# Nanobody substitutions against an ArsR family regulator

The target was an ArsR family transcriptional regulator from Thermococci, possibly a single domain of it.

Target sequence: MHFALPESAEKVLEILEASGALSSRELSLKSRMPERTIRYALRILKEKGFVEEIYLLGDTRKRRYKLKAARDALCFV

Starting nanobody (VHH): QVQLQESGGGLVQAGGSLRLSCAVSGIPSGDYFAYWYRQAPGKQRELVAIILSDGSTNYADSAKGRFTISRDNTKNTVYLQMDNLKPEDTAVYYCNADDEDGGYWGQGTQVTVSS

Computed backbone of the complex, before any changes:
């Protein structure tokens, strides 16, 4: 499944590259984009295989997002 | 308090059309992004189409040219028009709405495309 890459997703990639794994709320605060816009961007990035969900402290309700290890060389889009 | 109710699924022959509806209550029109997902038997749920609060859209490659997502703000309802249906489109279709506070899911509507 492939979707067009929105500008919001490009910004999320930049932040994750600089900051490591972050929650959608943390991404919203750092980007100054609404959290629903962050979740949209993350859905696209997941579909493209650029990011993955991780769960802190074993709790599946505490999601963070990070660049995929195999794609950590995404120094540019 | 927020409720999403899908409808419009059913059995259709290949090449046919269906229009799915997602009635949204508890969130004002235009205050949410809407998504259609589908899940075929034995497969992972996949994102099909997206409509943002400003009306802009994005589609999976499998849906482009055949499916159209739209919104009627007066009815607070999101639609998925599906044309030229194929047997591989057979799935349960789910509506998902995302506002500032979180995401909400409907229960799904079955679409079955016979050859």
């Amino acid at each position: 499944m492939h979707f067009a890459l929105p500008e919001s997703a490009e910004k999320v990639l930049e932040i994750l590259e600089a900051s490591g794994a972050l929650s959608s709320r943390e991404l919203s605060l750092k980007s100054r984009m609404p959290e629903r816009t962050i979740r949209y961007a993350l859905r696209i990035l997941k579909e493209k295989g650029f990011v993955e969900e991780i769960y802190l402290l074993g709790d599946t309700r505490k999601r963070r997002y990070k660049l995929k290890a195999a794609r950590d060389a995404l120094c540019f889009v | 308090q927020v409720q999403l109710q899908e409808s419009g699924g059913g059995l259709v022959q290949a090449g046919g059309s269906l229009r799915l509806s997602c009635a949204v209550s508890g969130i004002p029109s235009g205050d949410y992004f809407a998504y259609w997902y589908r899940q075929a038997p034995g497969k992972q749920r996949e994102l099909v189409a997206i409509i943002l609060s400003d009306g802009s859209t994005n589609y999976a490659d499998s849906a482009k040219g055949r499916f159209t997502i739209s919104r009627d703000n007066t009815k607070n309802t999101v639609y998925l028009q599906m044309d030229n249906l194929k047997p591989e489109d057979t799935a349960v279709y789910y509506c998902n709405a995302d506002d500032e506070d979180g995401g909400y899911w409907g229960q799904g509507t079955q679409v079955t495309v016979s050859s």

The site centred on a basic target helix bearing R36, R39, Y40, R43 and E47, together with the N-terminal M1, H2 and F3. Numbering runs sequentially along each chain and follows no antibody scheme. All substitutions were in the binder, and the starting design was the first running best. Every structure and binding effect here was computed, not measured.

## Y59→W/E100→Y/G102→E

In CDR2, Y59 grazed target H2 and F3. In CDR3, E100 brushed target P34, E35, R36 and R39, and G102 just reached R39. With the running best as the baseline, the mutant was predicted to lower affinity sharply. It had no reliable pose, and the loss could not be assigned to one substitution.

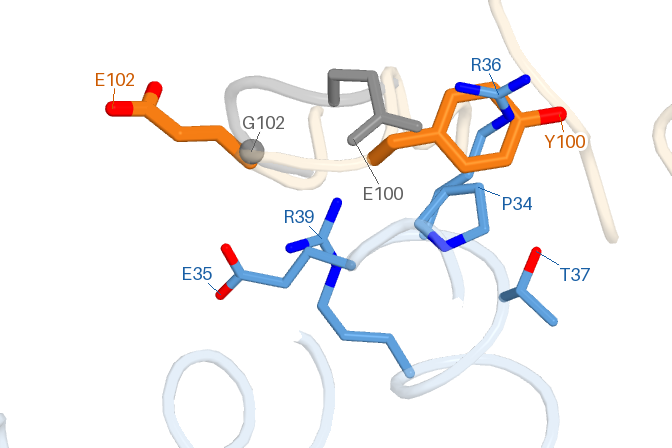
E100→Y/G102→E overlaid on the earlier pose near target E35, R36 and R39, with old side chains gray, new ones orange and target residues blue. In every panel, a dashed line is a polar contact in that particular model; a bond that most other predictions lack is treated as absent in the text.

## F33→L

F33 in CDR1 rested against target R36, T37 and Y40. Versus the running best, the mutant was predicted to bind far worse. Its placement was uncertain, but leucine probably could not replace the ring's broad face.

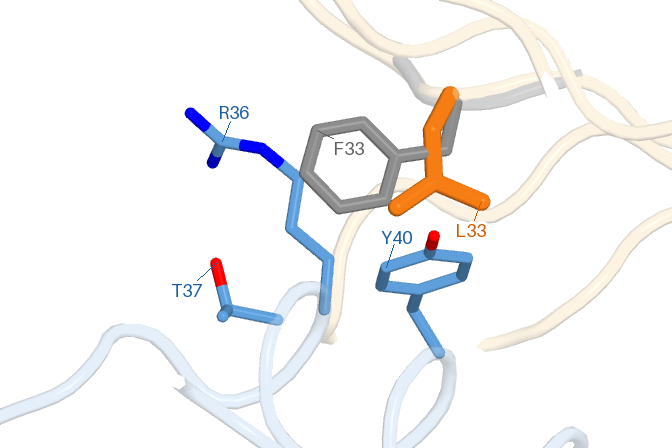
F33→L on the earlier pose, beside target R36, T37 and Y40.

## D99→N

D99 in CDR3 hydrogen-bonded through its backbone to target R39. The computed outcome was a large loss of binding. No dependable pose emerged. Asparagine keeps that backbone, so the negative charge may have mattered near the target's arginines.

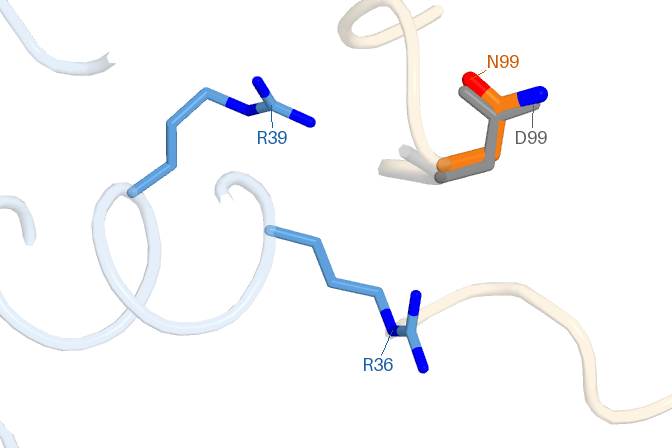
D99→N on the earlier pose, near target R36 and R39.

## D98→N

D98 in CDR3 formed salt bridges with target R39 and R43. Relative to the running best, predicted affinity fell steeply. The complex was unresolved, plausibly because a neutral amide, though similar in shape, cannot form those bridges.

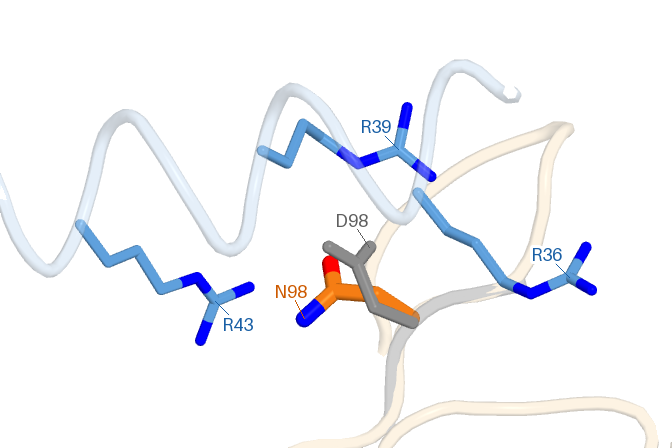
D98→N on the earlier pose, with target R36, R39 and R43.

## Y35→D

Y35 in CDR1 lay against target Y40 and R43. Versus the running best, the mutant was expected to bind much worse. It could not be placed reliably. An acid near arginine apparently did not compensate for losing the tyrosine.

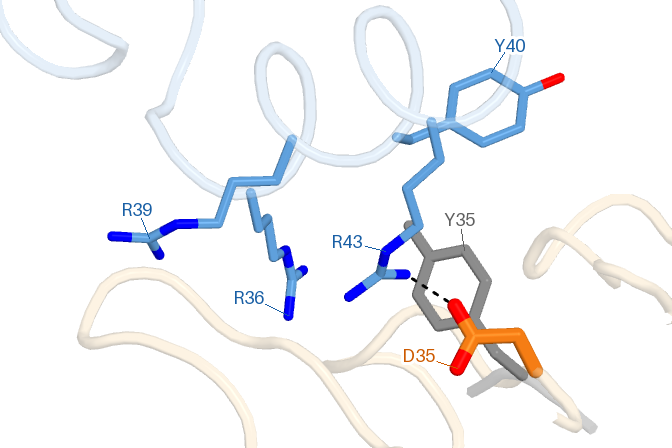
Y35→D beside target Y40 and R43.

## Y35→F

This substitution kept the ring that met target Y40 and R43, removing only its hydroxyl. The modelled outcome was a large loss of binding. No clear pose remained. The hydroxyl seemed important, although the starting contacts did not explain why.

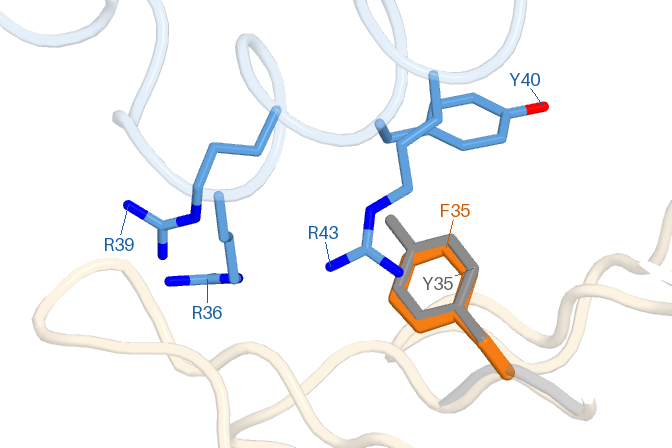
Y35→F on the earlier pose, beside target Y40 and R43.

## N58→M

N58 in CDR2 touched target F3 and hydrogen-bonded to target Y40 and the A4 backbone. Against the running best, methionine greatly lowered predicted affinity. The pose became uncertain, probably because a nonpolar side chain could not supply the amide's hydrogen bonds.

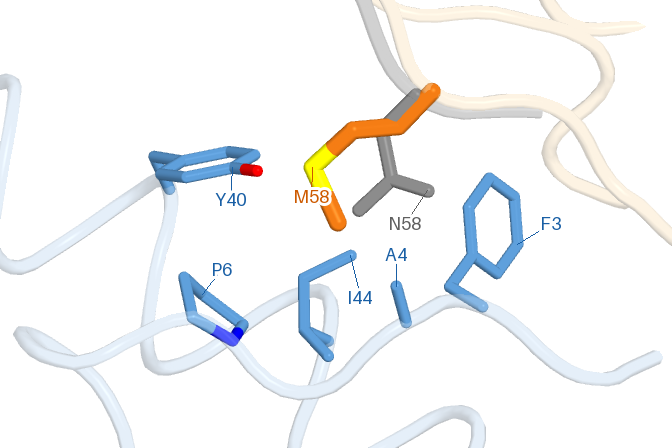
N58→M on the earlier pose, among target F3, A4 and Y40.

## I50→L/N58→M/Y59→K

In CDR2, I50 and N58 both contacted target F3 and Y40, while Y59 skimmed target H2 and F3. Versus the running best, the mutant was predicted to bind far worse. Its contacts were unresolved. N58→M had been damaging alone and may have sufficed here.

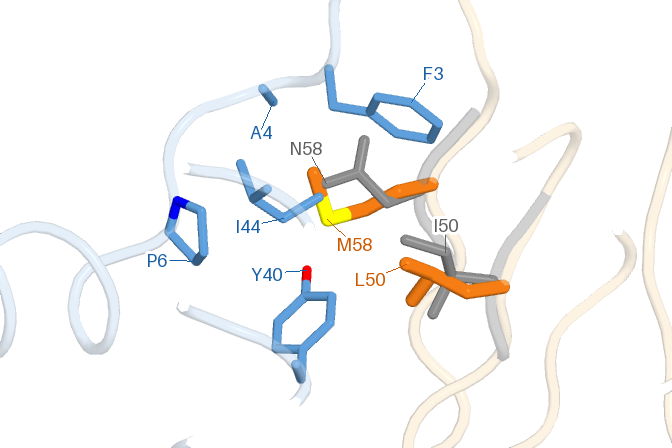
I50→L/N58→M on the earlier pose, near target F3, Y40 and I44.

## E100→V

E100 made only glancing contact with target P34, E35, R36 and R39. The computed outcome was a large loss of binding. No trustworthy pose emerged. Such light contacts explained little, though a short, branched hydrophobe may have suited this charged patch poorly.

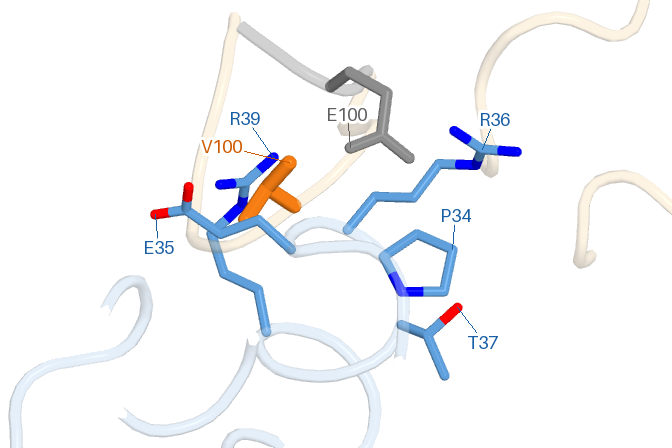
E100→V on the earlier pose, near target P34, E35, R36 and R39.

## G102→Y

G102 sat just within reach of target R39. With the running best as the baseline, tyrosine lowered modelled affinity sharply. The binder had no settled placement, perhaps because the bulky ring disturbed the CDR3 loop.

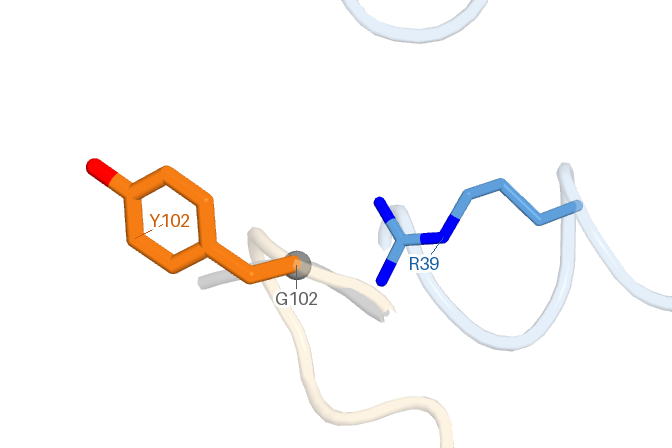
G102→Y on the earlier pose, near target R39.

## Y35→S

Serine put a small hydroxyl-bearing side chain where Y35 had met target Y40 and R43. Versus the running best, it was predicted to bind much worse. The pose was again unreliable. Taken with aspartate and phenylalanine, this suggested that both ring and hydroxyl were needed.

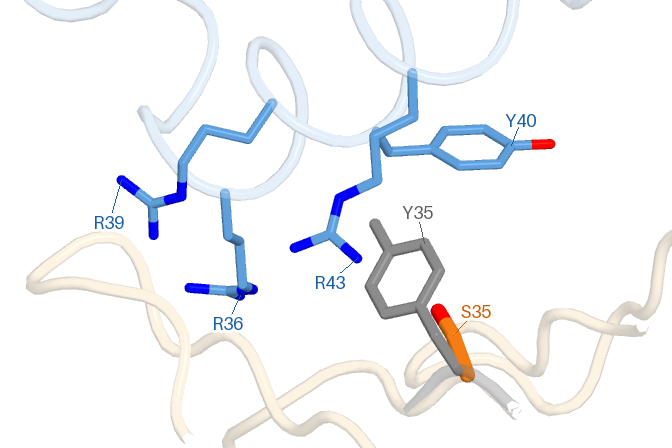
Y35→S on the earlier pose, beside target Y40 and R43.

## I50→M/L52→I/E100→Y

I50 leaned on target F3 and Y40, its CDR2 neighbour L52 shared Y40, and E100 grazed the start of the target helix. The predicted outcome was a large loss of binding. No firm pose resulted, and altered CDR2 packing could not be separated from the CDR3 change.

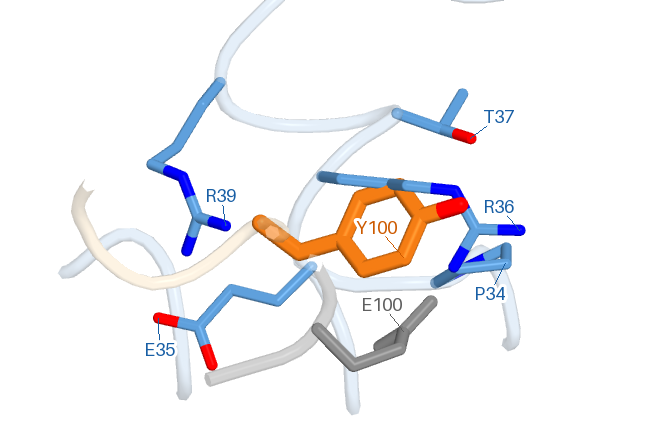
E100→Y on the earlier pose, near target E35, R36 and R39.

## I50→L

I50, which contacted target F3 and Y40, was exchanged for its isomer. Relative to the running best, computed affinity dropped steeply. The new contacts were uncertain, but fitting against these rings apparently depended on branching as well as hydrophobicity.

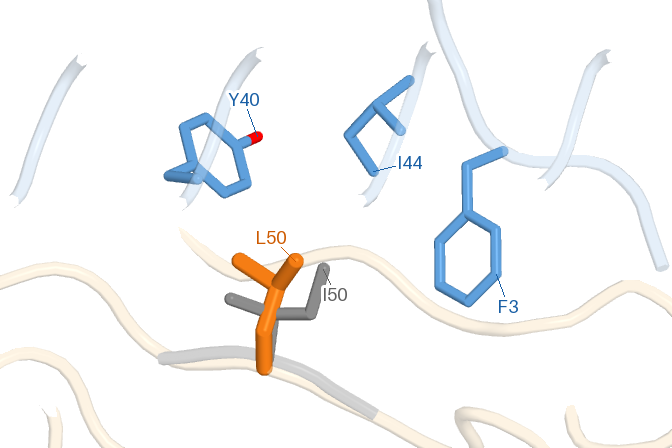
I50→L on the earlier pose, among target F3, Y40 and I44.

## Y59→A

Y59 only brushed target H2 and F3. Versus the running best, the alanine mutant was expected to bind far worse. It gave no credible pose. Those faint contacts did not explain the loss, so the ring may have supported the binder's own structure.

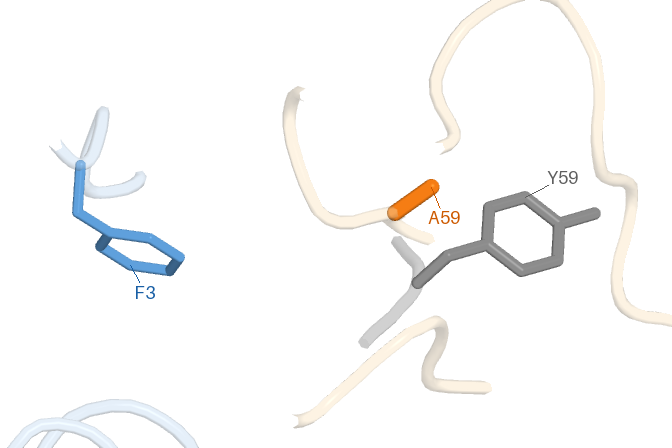
Y59→A near target F3.

## D98→Y

Tyrosine replaced the acid that bridged target R39 and R43. The modelled outcome was a large loss of binding. The complex was poorly defined, and as with asparagine, lost charge was the likely cause. The starting design remained the running best.

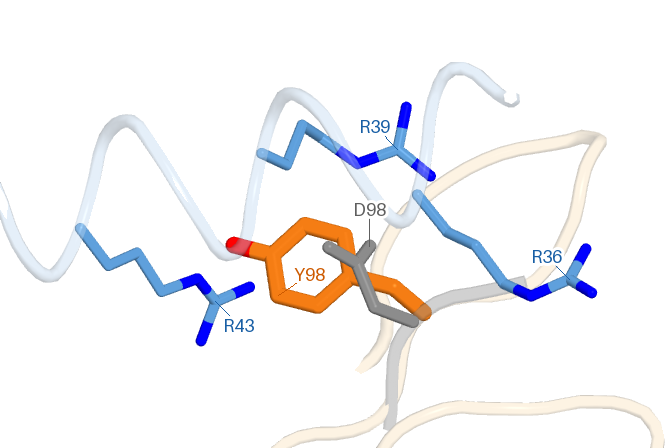
D98→Y on the earlier pose, with target R36, R39 and R43.

## S53→D

S53 in CDR2 made marginal contact with target R36. With the running best as the baseline, the substitution was predicted to raise affinity. D53 formed a salt bridge with that arginine, likely turning a passing contact into a useful charge pair. It was carried forward.

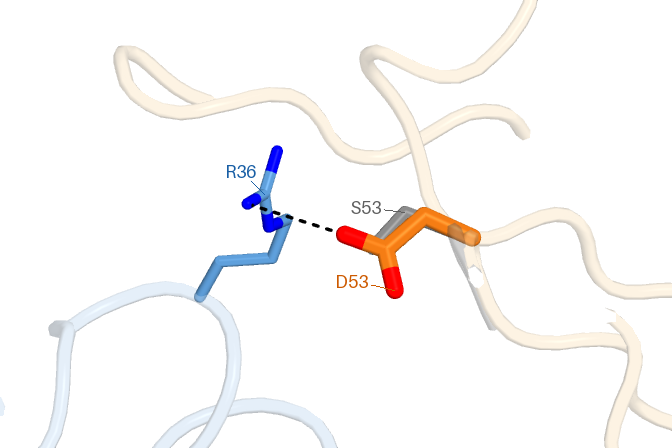
S53→D beside target R36.

## S56→R/E100→R/G103→E

S56 in CDR2 and G103 in CDR3 had no consistent target contact, while E100 grazed target R36 and R39. Versus the running best, the mutant was predicted to bind better, and all three substitutions were kept.

R100 lay against target E35 and formed a salt bridge with it, while E103 bridged target R43 and K46. Each new residue also approached a like charge: R56 near target R36, R100 near target R39, and E103 near target E53. The pose shifted. Binder F33 gained contact with target R39, and framework Y37 gained packing and a hydrogen bond with target E47, while binder F33, Y35 and L52 lost their packing against target Y40. The new bridges plausibly outweighed the costs, but no single substitution could be credited.

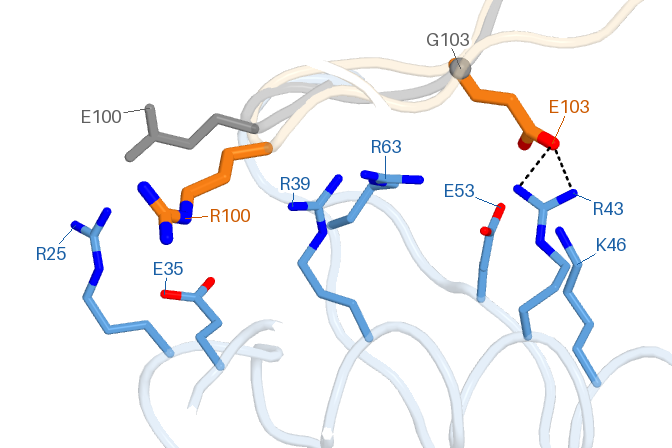
E100→R/G103→E near target E35, R39, R43, K46 and E53, with the old binder overlaid on the new pose.

## G102→N

In the shifted pose, G102 lightly touched target R63. The computed outcome was a gain in binding, and the substitution was kept. N102 still only brushed that arginine, and binder N96 lost its hydrogen bond to target R43, so the contacts did not explain the gain.

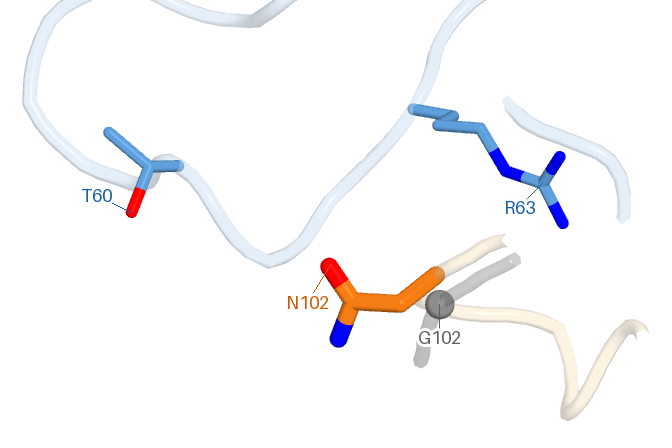
G102→N near target T60 and R63.

## S53→D/S56→R/E100→R/G102→N/G103→E together

The overall best design carried these five substitutions. It was predicted to bind far better than the start, with a confidently modelled interface.

Final sequence: QVQLQESGGGLVQAGGSLRLSCAVSGIPSGDYFAYWYRQAPGKQRELVAIILDDGRTNYADSAKGRFTISRDNTKNTVYLQMDNLKPEDTAVYYCNADDRDNEYWGQGTQVTVSS

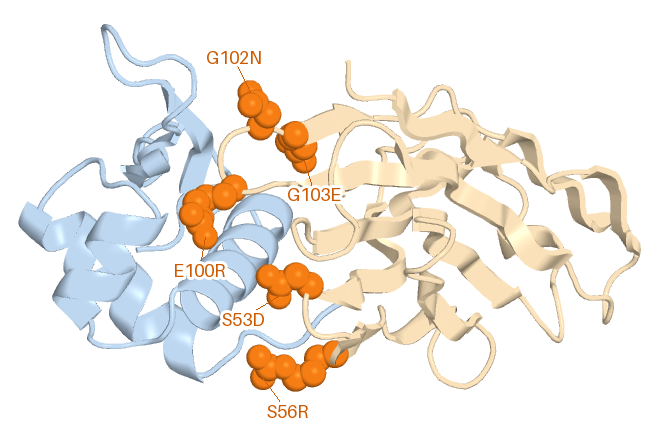
The final complex, with the target pale blue, the binder pale orange and side chains that differ from the start as orange spheres.

The predictions favored acidic side chains facing this target's basic surface. In the final model, binder D53 and D54 paired with target R36, D98 with target R39, R43 and R63, D101 with target R25, and E103 with target R43 and K46. Binder position 100 was a local exception, where arginine met target E35, though it was tested only in combination.

They also favored preserving the binder's central side chains: aromatic F33 against target R36 and R39, a complete tyrosine at 35 against target R43, and branched I50 and hydrogen-bonding N58 at target F3 and Y40. Framework Y37, E46, L47, A60 and D61 added contacts around the target's E47 and N-terminus but were never varied.

The binder changes to avoid, judged on the starting design, were neutralizing D98 or D99, reshaping the central side chains even conservatively, trimming Y59 to alanine, and placing valine at 100 or tyrosine at 102. Light contact did not make a position safe to change, but the predicted gains all came from adding charged or small polar side chains where contact had been slight or absent.